Researcher: What surface of the target does this antibody Fv cover? The target is a bacterial citrate lyase acyl carrier protein.

Target sequence: MSDILKTAQAGTLESADIMITVSAAELGSGIRIELVSPTMKQYGAQIRQTIGKVLTANGIADAVVHANDKGALDYTIEARTQTAIDRALGRGGN

Starting heavy and light chains: VH: EVQLVQSGAEVKKPGSSVKVSCKASGYTFRDYGISWVRQAPGQGLEWMGEIAIAFGKAYYAQKFQGRVTITADESTSTAYMELSSLRSEDTAVYYCARTDFILTVLDYWGQGTLVTVSS VL: NFMLTQPHSVSESPGKTVTISCTRSSGSISRKFVQWYQQRPGSAPTTVIYRNSERFSGVPDRFSGSIDSSSNSASLTISGLKTEDEADYYCQSFELSTNSYVFGGGTKLTVL

The predicted pose of the binder on its target:
Amino acid sequence: MSDILKTAQAGTLESADIMITVSAAELGSGIRIELVSPTMKQYGAQIRQTIGKVLTANGIADAVVHANDKGALDYTIEARTQTAIDRALGRGGN
Amino acid sequence: EVQLVQSGAEVKKPGSSVKVSCKASGYTFRDYGISWVRQAPGQGLEWMGEIAIAFGKAYYAQKFQGRVTITADESTSTAYMELSSLRSEDTAVYYCARTDFILTVLDYWGQGTLVTVSS
Amino acid sequence: NFMLTQPHSVSESPGKTVTISCTRSSGSISRKFVQWYQQRPGSAPTTVIYRNSERFSGVPDRFSGSIDSSSNSASLTISGLKTEDEADYYCQSFELSTNSYVFGGGTKLTVL
């Protein structure tokens, strides 16, 4: 298992936002990103790559992420992913 | 098998520009990025920038901002790096490498392209 | 921003073990990933280790990677040294705030 202590969530389902849920996964399973997005065909790869980059930059090798995108820009995706990670690691915490 | 094949060596004059190509094969091009890394004679590796193929967005190291342009053509699975206002200090081997954005690793590398800047 | 500092050179005899260090100048290494690349003379770099300790495809198990949070460093360890291991070795880590792939200065390994 990764350092993830608990399933944690950030963001909203409002327009131009994204809801990110980060959960622990089996050691060696890698990062799995389950994405729902109205722009899946056009921006799905970009959204996945942004989420994955933030996870890896925080030293997370194994996790399940559920992402429900409502048209978020890259900086929103990055911020929500970072907040979900902080909560899942039990830090930063408000 | 993943392969990155670069264009041939170039000799350039100071003040000119060079454009190096990197043709990718053996994988789904838009699922990854292409990074450019240079190595001056006897020196270490220096990351210059990358392009995220899926949305055509390039990122540049601050040192090269304003002089380097990184582009890609999905129809030919080819990335390009153009460096302008060349100086003798730009003499180096220029490598392309596939960027895995999730692992943040440069996992497969091209053979390198020697660019010599001399008068 | 941070820097990765490596010794300029290391040497050791065939059959022995060598460790190459990579020290991070700021920020904790304990929640970051470090990659290692091998570059033989006249050749392009190749990936040896990613995510601190994972061997890339085709890399012998005598190559291993580790992190030491107390010294804020990563290490590449090569056991059972062979003459073919003579190369330059680079560590690398990613900086999210600048989207930069930061390389160490490189270490020349000589196998005597």

Modeller: It covers a helix and the loop that follows it, roughly target Q46 to A61. The heavy chain sits mainly along the helix, and the light chain over its far end and the loop. Numbering is sequential along each chain rather than by an antibody scheme. All structures and binding outcomes here are computed, not measured.

Researcher: Taking the start as the current lead, how is binding affected by light F33L?

Modeller: Very negatively, in the prediction. Light F33 lies against target T56, G59, I60 and A61, where helix turns into loop. The leucine candidate has no reliable placement, so I can only infer that a smaller, branched side chain replaces the flat ring poorly.

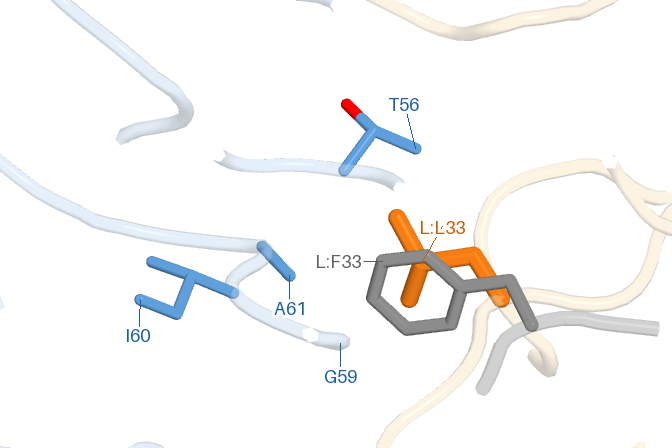
Light F33L beside target T56, G59, I60 and A61, with the old side chain gray, the new one orange and target residues blue. The close-ups each come from a single predicted structure, whose polar contacts are dashed; the text counts only contacts that most of the models share.

Researcher: Does light K32S weaken or strengthen the association?

Modeller: It is predicted to weaken it greatly. Light K32 only grazes target A57, and the serine candidate cannot be placed with confidence. So faint a contact doesn't explain the loss.

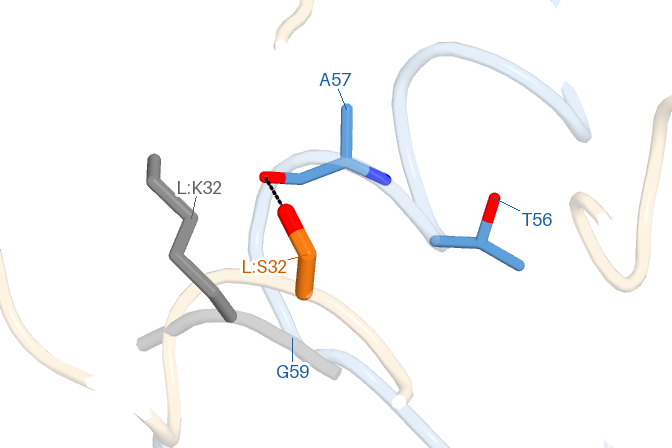
Light K32S beside target T56, A57 and G59.

Researcher: Does heavy A52L undermine what the current lead does well?

Modeller: Yes, modelled binding is far worse. Heavy A52 hardly reaches target Q49, and no dependable complex emerges with leucine. There may be too little room for a larger side chain.

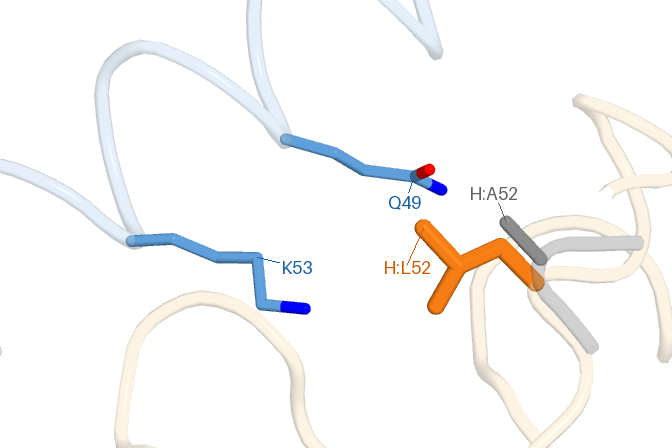
Heavy A52L beside target Q49 and K53.

Researcher: What is the expected outcome of light N99H?

Modeller: Binding is likely impaired. Light N99 hydrogen-bonds to target K53. The histidine candidate's position is uncertain, but its ring may be unable to offer an acceptor where the amide does.

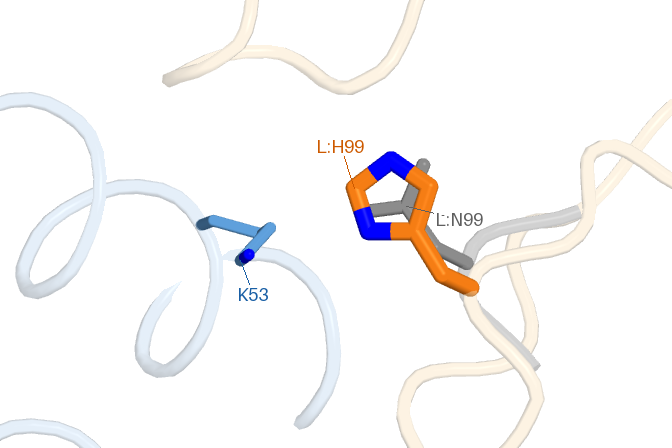
Light N99H beside target K53.

Researcher: Is light R31W/K32A better, worse or the same as the current lead?

Modeller: Far worse, by prediction. Light R31 makes a backbone-to-backbone hydrogen bond with target G59 and rests on target L89, though near the like charge of target R91. Light K32 skims target A57. Removing that possible repulsion doesn't rescue the pair, which has no trustworthy bound structure, and neither change can be blamed alone.

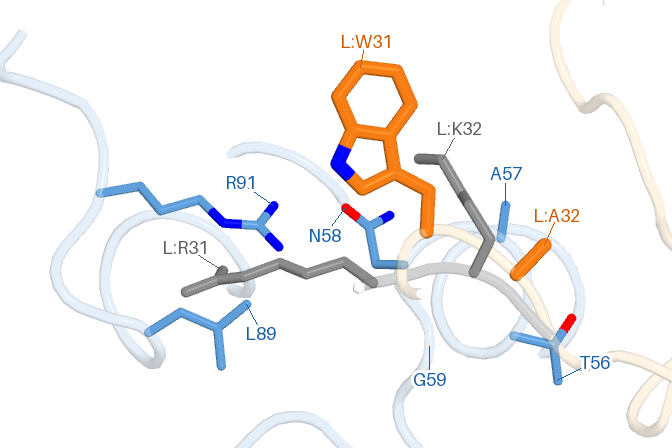
Light R31W/K32A beside target T56, A57, N58, G59, L89 and R91.

Researcher: In which direction does heavy F55K push binding?

Modeller: Upward in the prediction, and this candidate becomes the current lead. Heavy F55 simply rests against target Q46. Lysine keeps that contact and adds a hydrogen bond to target T50 and a salt bridge with target D74. Heavy A54 also gains a backbone hydrogen bond to target Q46. Lysine probably suits this polar patch because its hydrocarbon stem packs while its charged tip finds partners.

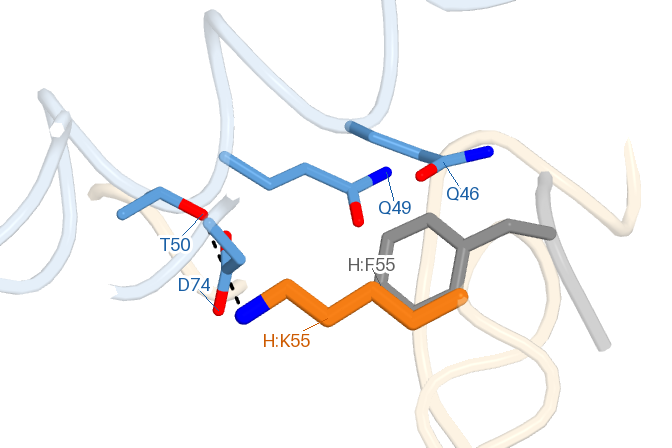
Heavy F55K beside target Q46, Q49, T50 and D74.

Researcher: With heavy K55 carried forward, how is binding affected by light F33M?

Modeller: Negatively, by a large computed margin. Methionine still meets target T56, G59 and A61 but loses target I60. A flexible chain seems a poor substitute for the broad, rigid ring.

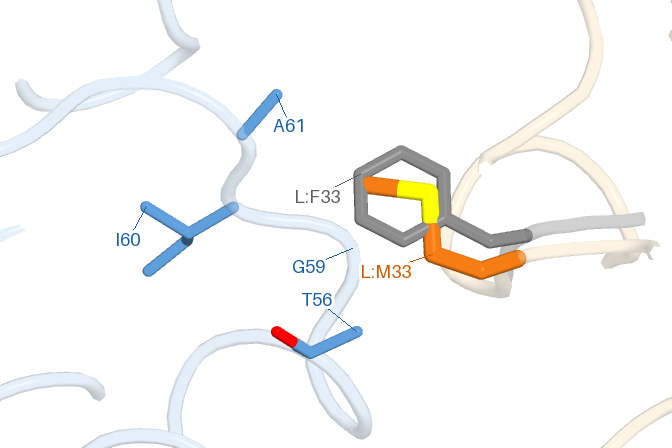
Light F33M beside target T56, G59, I60 and A61.

Researcher: Does light F94W weaken or strengthen the association?

Modeller: It sharply weakens the predicted association. Light F94 sits against target K53 and A57, whereas tryptophan yields no convincing arrangement. Both are aromatic, so the larger ring system may simply not fit.

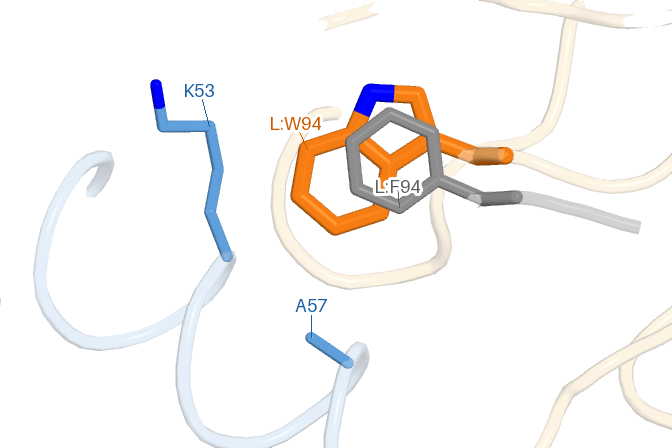
Light F94W beside target K53 and A57.

Researcher: Does light F33I undermine the current lead or build on it?

Modeller: It undermines predicted binding, though less than methionine does. Isoleucine likewise keeps target T56, G59 and A61 and misses I60. Elsewhere, heavy F101 gains a backbone hydrogen bond with target K53, and light R51 a salt bridge with target D62. Heavy A54 loses its bond to target Q46, and light L96 its contact with target K53. The gains may partly cushion the losses.

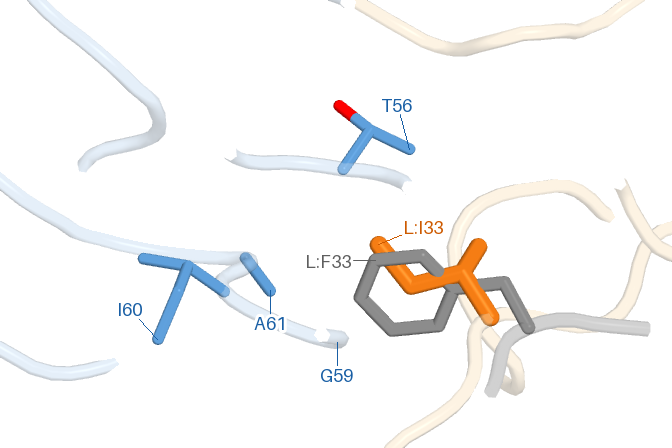
Light F33I beside target T56, G59, I60 and A61.

Researcher: Give the expected outcome of light F33N.

Modeller: Likely much impaired relative to the current lead. The ring's packing across target T56 and G59 to A61 gives way to an uncertain complex. Asparagine is presumably too small and polar to cover that surface.

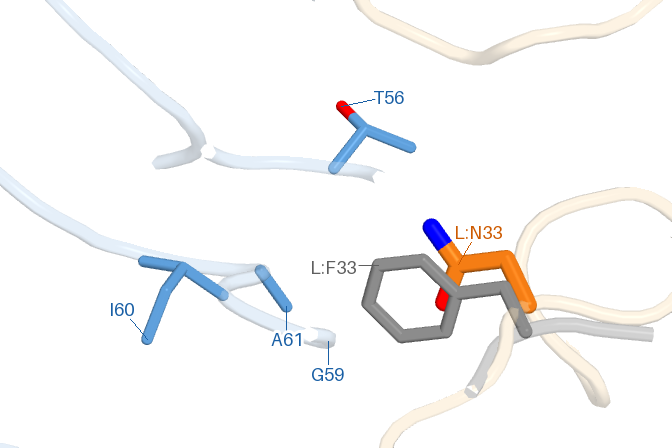
Light F33N beside target T56, G59, I60 and A61.

Researcher: Is heavy K55A/light F33L better, worse or the same?

Modeller: Far worse, as modelled, with no reliable placement. Alanine cannot make lysine's bonds to target T50 and D74, and leucine removes the ring over the target loop. Light F33L is already very unfavorable in the starting design, so the share due to heavy K55A is unclear.

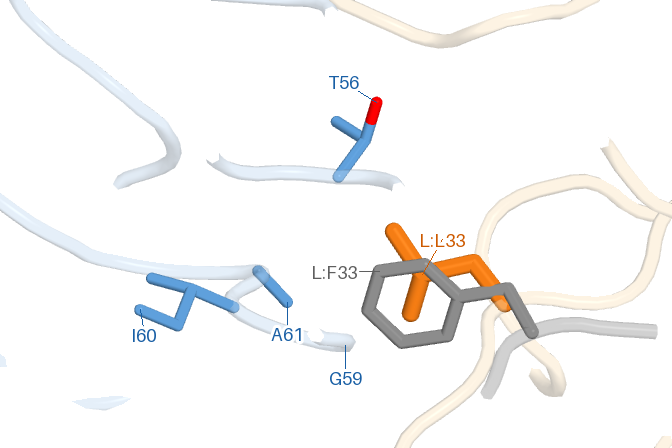
Light F33L beside target T56, G59, I60 and A61.

Researcher: Which way does light L96R push binding?

Modeller: Downward, in the prediction. Light L96 nestles against target K53, V54 and A57. Arginine keeps the latter two and hydrogen-bonds to target Q82, but loses target K53. The new bond apparently doesn't repay the lost packing or the cost of a positive charge near that lysine.

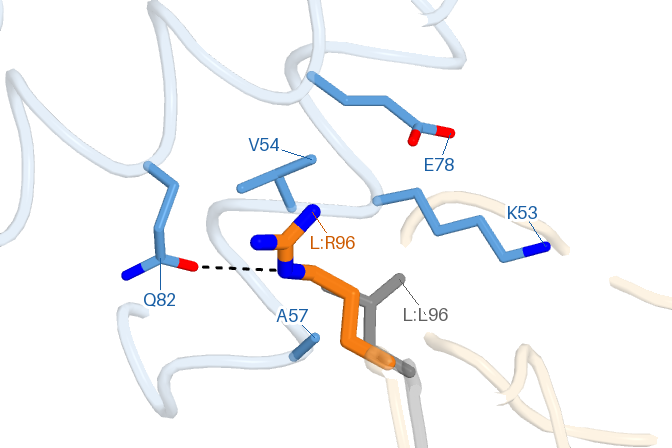
Light L96R beside target K53, V54, A57, E78 and Q82.

Researcher: How is binding affected by light Y101I?

Modeller: Predicted binding falls steeply. Light Y101 only brushes target K53, and the isoleucine candidate's binding position is unresolved. The contacts don't account for this, although the ring might support neighboring binder loops.

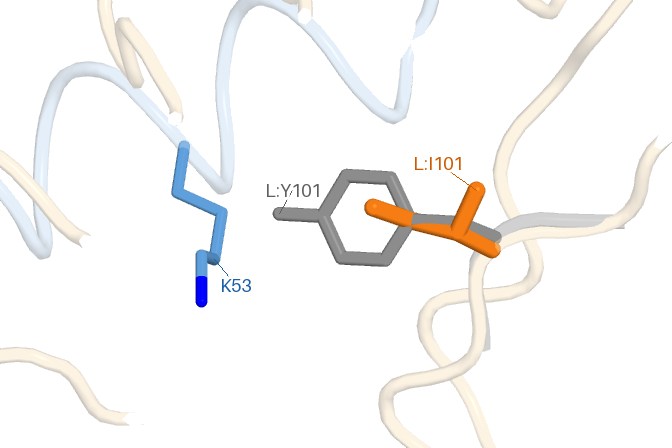
Light Y101I, laid onto the earlier design's pose, beside target K53.

Researcher: Does heavy F101L weaken or strengthen the association?

Modeller: It is predicted to strengthen it greatly, making this the current lead. Phenylalanine contacts target Q49 and K53, while leucine keeps only Q49. Also lost are the salt bridge from heavy E50 to target K53, the bond from heavy A54 to target Q46, and the packing of heavy I102 against target I31. Leucine may fit the helix more easily, but the contacts don't explain the gain.

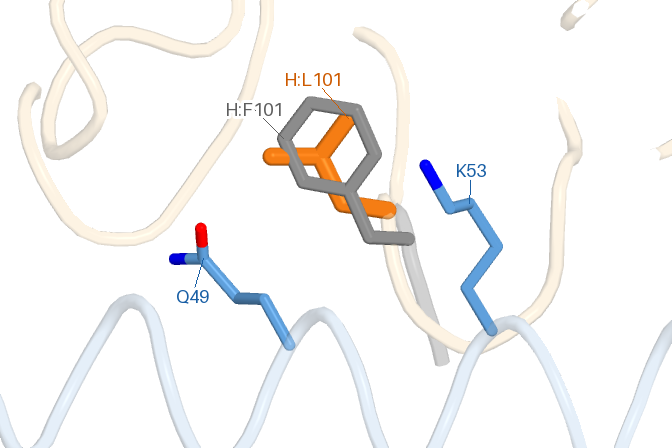
Heavy F101L beside target Q49 and K53.

Researcher: With heavy K55 and L101 in place, does heavy A54L/T104L undermine the current lead?

Modeller: No, it builds on it, with better computed binding, and both changes are carried forward. In the preceding lead, heavy A54 and T104 make only glancing contact. Heavy L54 now lies against target A45 and Q46, with a backbone hydrogen bond to the latter, and heavy L104 covers target K53, T56 and A57. Heavy I102 gains contact with target Q49, while light R51 loses its hydrogen bond to the backbone of target A61. The leucines plausibly fill gaps along the helix, but neither can take the credit alone.

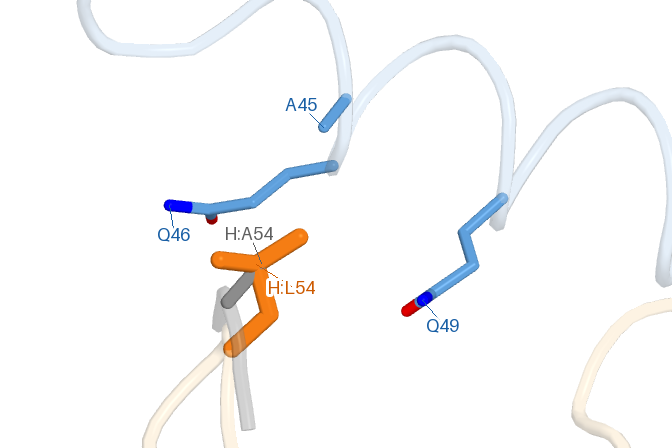
Heavy A54L beside target A45, Q46 and Q49.

Researcher: What outcome is expected for heavy L103I?

Modeller: Likely comparable binding, so the current lead stays. Either side chain scarcely meets target T56, which may be why moving the branch matters so little.

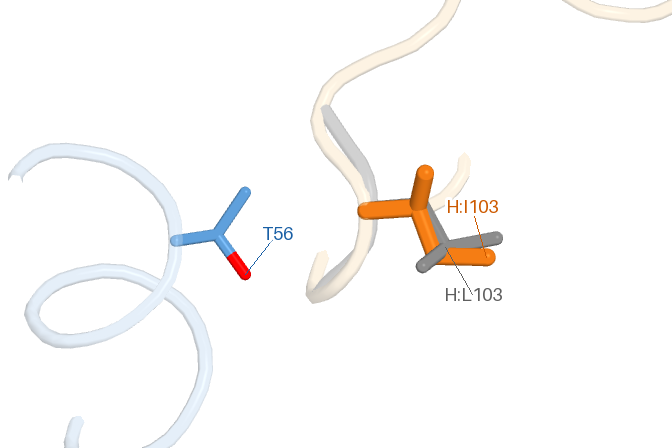
Heavy L103I beside target T56.

Researcher: Which candidate is best overall?

Modeller: The one carrying heavy A54L/F55K/F101L/T104L, with the light chain unchanged. It is predicted to bind far better than the start, and its interface is modelled with confidence.

Its sequences are: VH: EVQLVQSGAEVKKPGSSVKVSCKASGYTFRDYGISWVRQAPGQGLEWMGEIAILKGKAYYAQKFQGRVTITADESTSTAYMELSSLRSEDTAVYYCARTDLILLVLDYWGQGTLVTVSS VL: NFMLTQPHSVSESPGKTVTISCTRSSGSISRKFVQWYQQRPGSAPTTVIYRNSERFSGVPDRFSGSIDSSSNSASLTISGLKTEDEADYYCQSFELSTNSYVFGGGTKLTVL

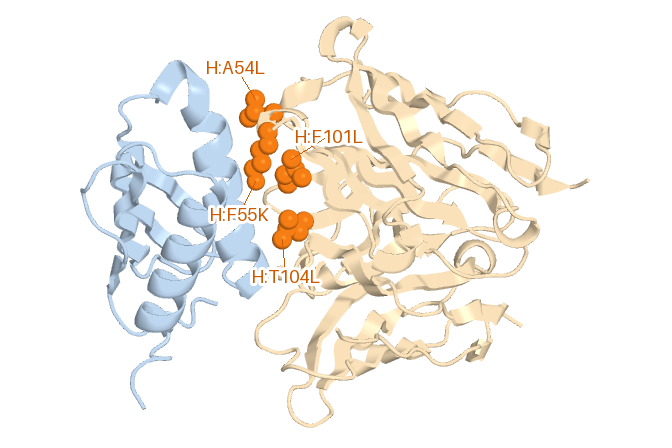
The whole final complex, with the target pale blue, the binder pale orange and side chains that differ from the start as orange spheres.

Researcher: What does this target want from a binder?

Modeller: The predictions favor aliphatic packing along the helix, with leucine at heavy 101 and, as a pair, at heavy 54 and 104. At heavy 55 they favor lysine reaching target T50 and D74. Heavy D31 and I102 add backbone hydrogen bonds to target Q49 and T56, respectively.

On the light chain, they favor phenylalanine at 33 over the target loop, phenylalanine at 94 and leucine at 96 around target A57, and asparagine at 99 bonding to target K53. Light R31 and K32 are worth keeping: in the final model, the former forms a salt bridge with target D3 and the latter bonds to the backbone of target A57.

They disfavor nonaromatic replacements at light 33 or 101, extra bulk at heavy 52 or light 94, and arginine at light 96.